# Fitting a nanobody to the mixed surface of ParE

How do you cover a greasy patch when it is studded with charges? This site on plasmid stabilization system protein ParE, from Sphingobacteriaceae, is mostly helical, with a strand at one edge, and it mixes nonpolar side chains with acidic and basic ones. A binder has to shield the nonpolar groups from water while leaving the charged ones solvated or suitably paired.

The target sequence: MQYTLSFTPEAEDTYDSLSSQLVERWGERFVLKFEGRVSKALDTLSRTPFLYPVAIEETQIRKCIVHNNCSILYKVDGRIVTVICFWDNRQEPLFNI

The starting nanobody (VHH): EVQLVESGGGVVQPGGSLRLSCAASGFMFKFAVMSWVRQAPGKGPEWVSSISNASGITMYADSVKGRFTISRDNSKNTLYLQMNSLRPEDTALYYCAKDLYPGEPFDRSSQGTLVTVSS

Predicted structure:
Amino acid sequence: MQYTLSFTPEAEDTYDSLSSQLVERWGERFVLKFEGRVSKALDTLSRTPFLYPVAIEETQIRKCIVHNNCSILYKVDGRIVTVICFWDNRQEPLFNI
Amino acid sequence: EVQLVESGGGVVQPGGSLRLSCAASGFMFKFAVMSWVRQAPGKGPEWVSSISNASGITMYADSVKGRFTISRDNSKNTLYLQMNSLRPEDTALYYCAKDLYPGEPFDRSSQGTLVTVSS
């Protein structure tokens, strides 16, 4: 029962940007733990993508909270889980939630 | 299923070098933080080194700093450990690990590769 993960260019860009900012602010030990949390969350999405709630009903975009300041926004279509972006929870949402 | 297969271990004289490899499958390797852990005979597991997925960060235990170099090739789903200036106390079974941070419990999921440094 495994789903195929797909990543938009925005998801890759937001992850790289967030990781770089976190290194600058919090140091390498924090970022390694954070990146490990993201990796574990992606594993969960590949197995049980419906575990996390729908955040935007119109588009069926779901939100997985990885850290106080980071969520994964994604959607599920058939057996494909598309990771849309990595979202900073303290910013105003791009989508009306 | 997560699969990790270590290789490159062997018997070497003090001061020698070895390069360990870890072939990975069953997960998104490029997003994983990868680590090396070793276990000497009669001792508990010891974290050796970690490498980040994208940010270029490497960390080392104090006992191996300056002697060991961790690296990865995401195109081959392979993790490496270059071990130089080997000492008898580096003798251990070496394991790679997915998403393991120093101080976290190590749950062995592989056979490891044996490194023996004989004096």

All structures and binding changes here are computed predictions, not laboratory observations. A script picks the changes, and each candidate is built on the baseline, the best design so far. Residues are numbered sequentially along each chain, not by an antibody scheme. Changes are always in the binder, and target residues are labelled as such.

## Candidate 1: F27M

F27 only grazes target D43. With methionine there, predicted affinity is about the same, and the starting design remains the baseline. M27 finds no lasting partner, although binder M28 gains contact with target L42. Position 27 probably lies too far toward the rim for this swap to matter.

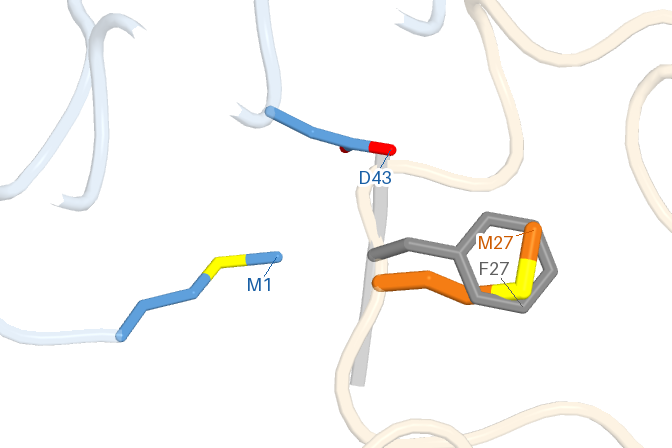
F27M near target M1 and D43, with the old side chain in gray, the new one in orange and target residues in blue. Each close-up shows one of several predicted models, with close polar atoms joined by dashes; some don't hold up in repeat predictions, and the text doesn't count them.

## Candidate 2: A32Y and D99Q

A32 brushes target S39. D99 lies against target G36 and K40 and hydrogen-bonds to S39, close to the like charge of target D43.

The modelled interaction gets much weaker, and the pair is dropped. No reliable binding geometry emerges. Tyrosine may crowd a space sized for alanine, or glutamine may disturb the aspartate's contacts.

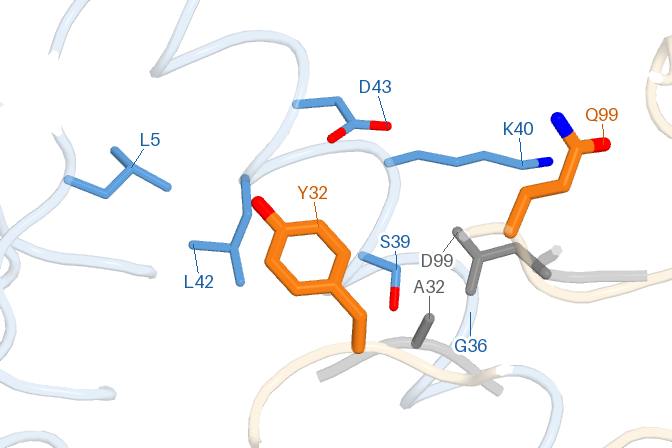
D99Q and A32Y, with target residues including G36, S39, K40 and D43.

## Candidate 3: F31Q and Y101Q

F31 nestles among target F7, Y15 and L42. Y101 rests on target R29, L32 and K33 and hydrogen-bonds to the arginine.

Predicted affinity is far lower, so the baseline stands. The complex is too uncertain to inspect, but trading two aromatic rings for flexible amides plausibly sacrifices much nonpolar packing.

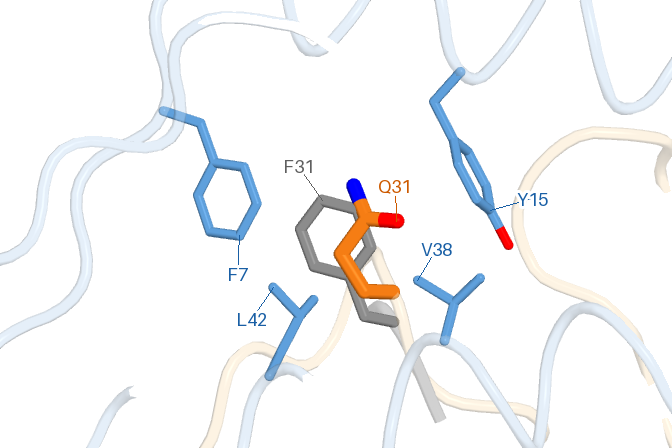
F31Q among target F7, Y15, V38 and L42.

## Candidate 4: F31I and Y101W

Isoleucine replaces the ring that meets target F7, Y15 and L42, while tryptophan replaces the one on target R29, L32 and K33.

The modelled interaction weakens, and neither change is kept. The binder's placement is again unresolved. Both replacements are hydrophobic, which suggests that shape also matters at one or both positions.

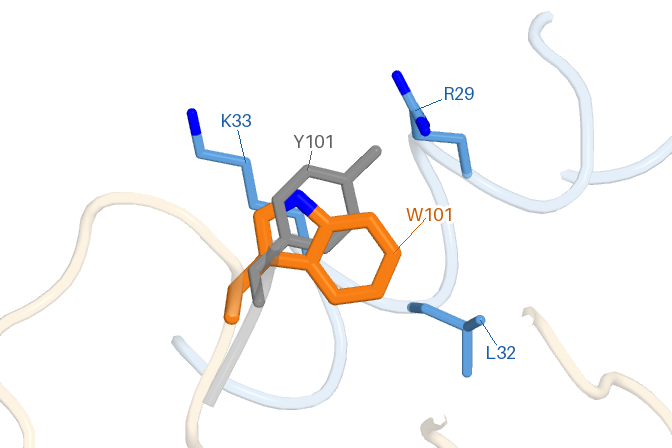
Y101W beside target R29, L32 and K33.

## Candidate 5: N53D

N53 touches target Y15 and E35, with a hydrogen bond to the tyrosine and a backbone hydrogen bond to the glutamate.

Predicted affinity is higher, and N53D enters the baseline. D53 itself holds no steady contact with ParE, but binder S52 now hydrogen-bonds to target E35. The new carboxylate may turn away from that glutamate and let the loop settle differently, though the contacts do not fully explain the gain.

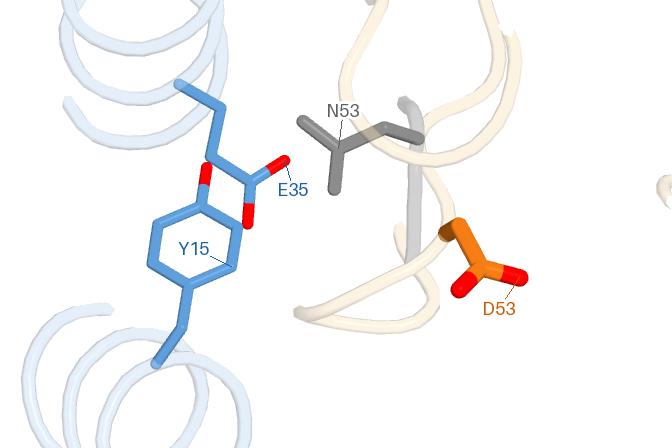
N53D with target Y15 and E35.

## Candidate 6: K30L and S55I

In this baseline, K30 only skims target E12. S55 sits against target S19 and holds E35 through side-chain and backbone hydrogen bonds.

The result is a much weaker modelled interaction, and both changes are discarded. There is no dependable structure to read. Isoleucine lacks serine's hydroxyl, so lost bonding to target E35 is a reasonable suspect, but removing the lysine could also contribute.

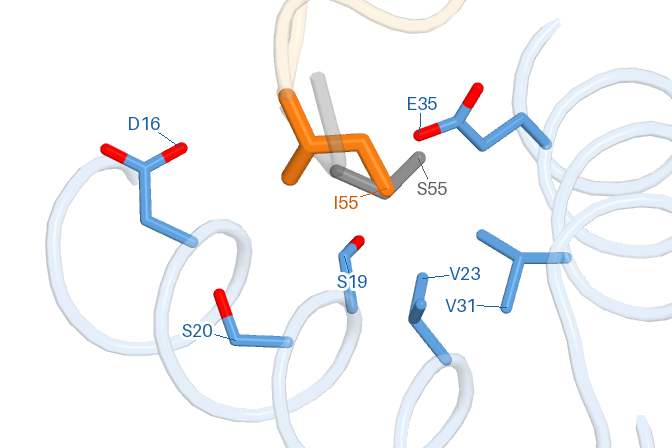
S55I, with target residues including S19, S20, V23 and E35.

## Candidate 7: F31L and D99Y

F31 currently contacts target F7, Y15, L42 and F86. D99 meets target G36 and K40 and bonds to S39, with the target's acidic D43 nearby.

Predicted affinity comes out lower, leaving the baseline as it is. L31 reaches only target F7 and Y15. Y99 covers target G36, S39 and K40, but the hydrogen bond is gone. These losses apparently outweigh any relief from charge repulsion.

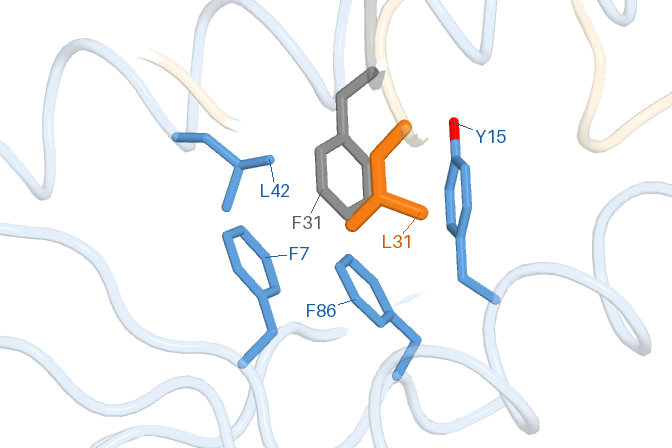
F31L among target F7, Y15, L42 and F86.

## Candidate 8: F27L and S55L

F27 has its glancing contact with target D43, while S55 touches target S19 and bonds to E35.

With leucine at both positions, the modelled interaction gets far weaker, and the candidate is set aside. L27 has no stable contact. L55 leans on target S19, S20 and V23 but gives up E35, and binder E104 gains a salt bridge to target K40. The new contacts seem a poor exchange for the serine's hydrogen bonds, although F27L may share the blame.

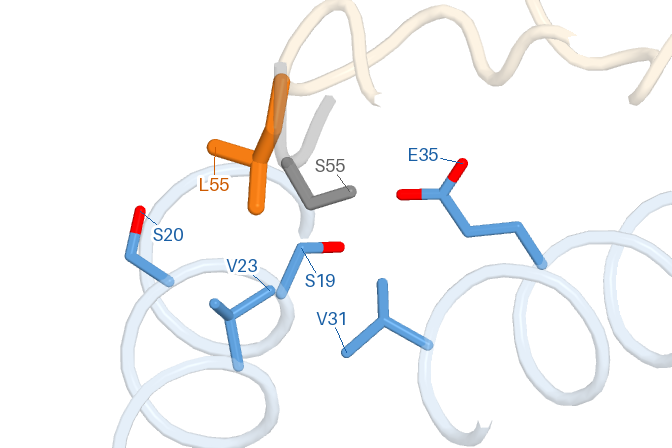
S55L near target S19, S20, V23, V31 and E35.

## Candidate 9: E104G and F106P

E104 makes only marginal contact with target K33, and F106 has no consistent partner on ParE.

The modelled interaction gets stronger, and both changes join the baseline. Neither new residue steadily touches the target, but binder P102 gains a backbone hydrogen bond to target R29. Glycine allows unusual backbone angles and proline restricts them, so together they may favor a better-fitting loop shape.

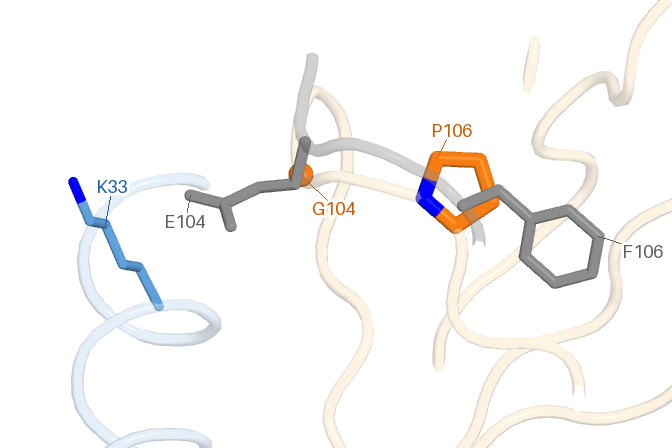
E104G and F106P with target K33.

## Candidate 10: V33I and S55G

V33 presses against target L32 and E35. S55 hydrogen-bonds to that same glutamate and touches target S19.

Predicted affinity is much lower, so neither change carries forward. I33 keeps valine's partners, but G55 loses its hold. Binder S52, A54 and I57 also lose contacts with target E35, Y15 and V23, respectively. Binder D53 gains hydrogen bonds to target Y15 and E35 while bringing its negative charge close to the glutamate. The loop appears to rearrange unfavorably.

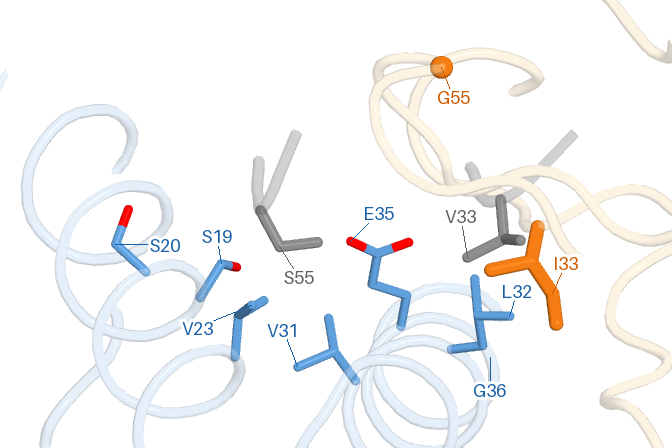
V33I and S55G, with target residues including S19, L32 and E35.

## Candidate 11: I57K

I57 fits against target V23, E28, V31 and L32. Lysine makes the modelled interaction far weaker, and isoleucine stays.

K57 retains target V23 and E28 but loses V31 and L32. Having a glutamate nearby does not yield a salt bridge, and the lost hydrophobic packing is the likely cost.

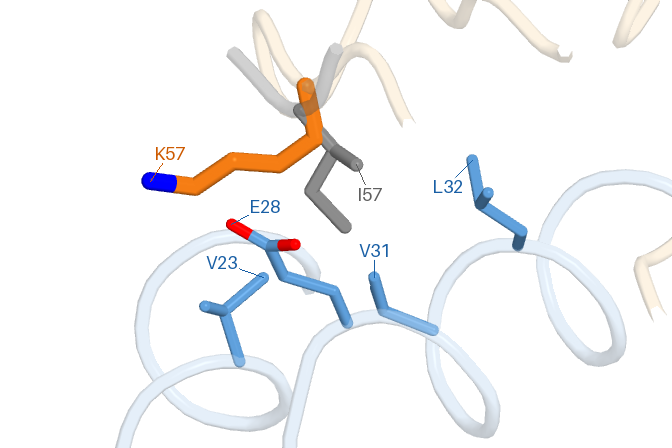
I57K beside target V23, E28, V31 and L32.

## Candidate 12: D99S and Y101V

D99 still contacts target G36, S39 and K40, near D43, while Y101 now lies across target L32 and K33.

Shrinking both gives far lower predicted affinity, and the baseline holds. S99 has no persistent contact, and V101 reaches only target K33. The smaller side chains probably cannot span the gap to the helix as well.

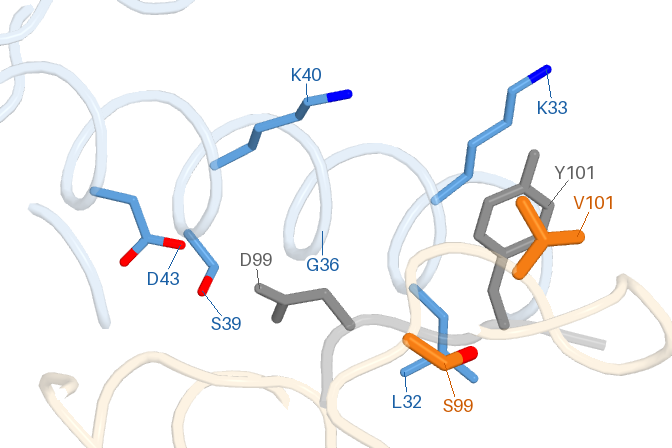
D99S and Y101V facing target L32, K33, G36, S39, K40 and D43.

## Candidate 13: I57M

Methionine replaces the isoleucine that touches target V23, E28, V31 and L32. The modelled interaction becomes much weaker, and the change is rejected.

Like lysine, M57 keeps target V23 and E28 while losing V31 and L32. Since methionine is uncharged, the shared problem may be shape: neither side chain branches near the backbone as isoleucine does.

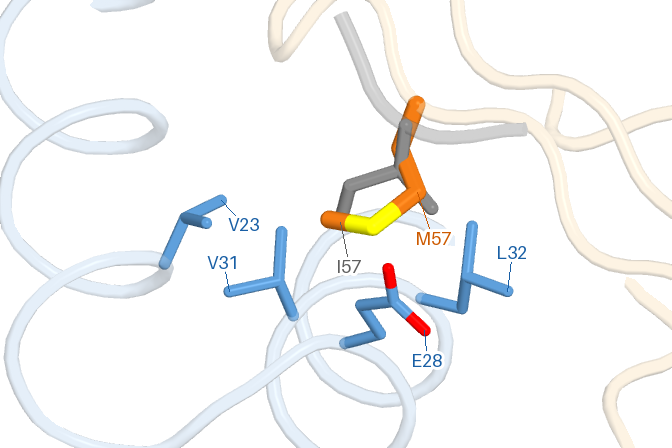
I57M beside target V23, E28, V31 and L32.

## Candidate 14: F31Y and V33I

F31 occupies the patch formed by target F7, Y15 and L42, and V33 meets target L32 and E35.

Predicted affinity is lower, so both original residues remain. The replacements keep the same partners, and the contacts therefore leave the loss unexplained. An added hydroxyl or methyl group may strain a close fit.

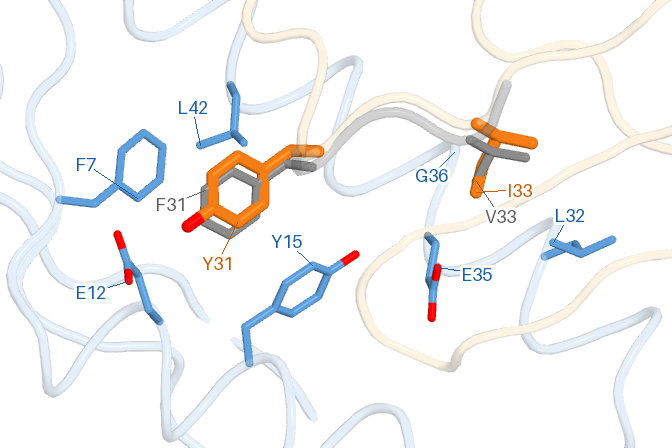
F31Y and V33I, with target residues including F7, Y15, L32, E35 and L42.

## Candidate 15: A32L and I57K

A32 lightly touches target S39, and I57 rests on target V23, E28, V31 and L32.

This pair greatly weakens the modelled interaction and is not retained. The binder cannot be placed with confidence. I57K alone already causes a large predicted loss, so little can be concluded about A32L.

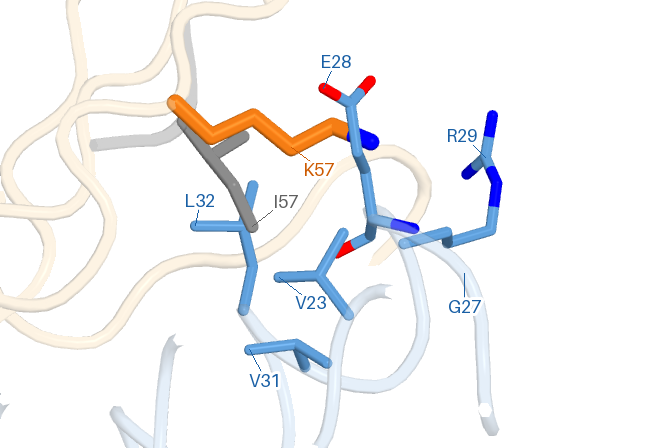
I57K laid onto the earlier design's pose, near target V23, E28, V31 and L32.

## Candidate 16: I57T and P105S

I57 contacts target V23, E28, V31 and L32, whereas P105 has no regular contact with ParE.

Predicted affinity is higher, and both changes are adopted. T57 lets go of target V23 but keeps E28, V31 and L32. S105 has no steady partner, and binder M59 gains packing against target R29. Threonine branches like isoleucine, which may preserve the fit while offering a more polar edge to target E28. The gain could also come from P105S relaxing its loop.

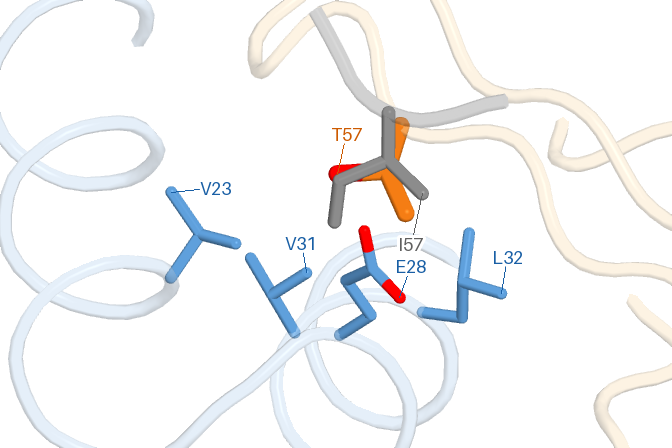
I57T beside target V23, E28, V31 and L32.

## The resulting design

The best design is candidate 16, which carries N53D, I57T, E104G, P105S and F106P. Its predicted affinity is far higher than the starting nanobody's, and its interface is modelled with confidence.

Its sequence: EVQLVESGGGVVQPGGSLRLSCAASGFMFKFAVMSWVRQAPGKGPEWVSSISDASGTTMYADSVKGRFTISRDNSKNTLYLQMNSLRPEDTALYYCAKDLYPGGSPDRSSQGTLVTVSS

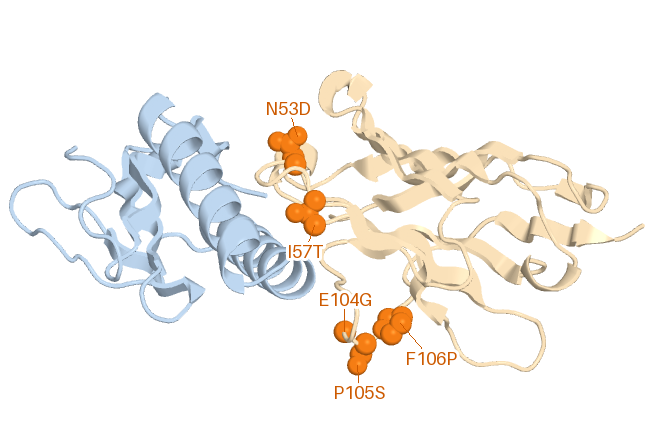
The final complex, with the target in pale blue, the binder in pale orange and side chains that differ from the start as orange spheres.

## What ParE wants from a binder

The predictions favor closely fitted nonpolar contacts. Binder M28 covers target L5 and F7, F31 sits among target F7, Y15 and L42, and binder V33, M59 and Y101 gather around target L32. Phenylalanine at 31, valine at 33 and tyrosine at 101 look safest, although their replacements all come paired with other changes. At binder position 57, the evidence points to a compact, beta-branched side chain that reaches target V31 and L32.

Polar contacts appear to need equal care. Binder S52 and S55 offer small hydroxyl groups to target E35, with aspartate preferred over asparagine at neighboring position 53. Binder K98 forms a salt bridge with target D43 and, along with D99, hydrogen-bonds to target S39. Binder positions 104 to 106 seem to help indirectly, through loop shape, with glycine, serine and proline the favored combination.

The predictions argue against long, unbranched side chains at 57 and, less directly, against removing the hydroxyl at 55 or the rings at 31 and 101. They also advise caution in replacing D99 just because it lies near a like charge, since its hydrogen bond and packing may be worth more than the repulsion costs.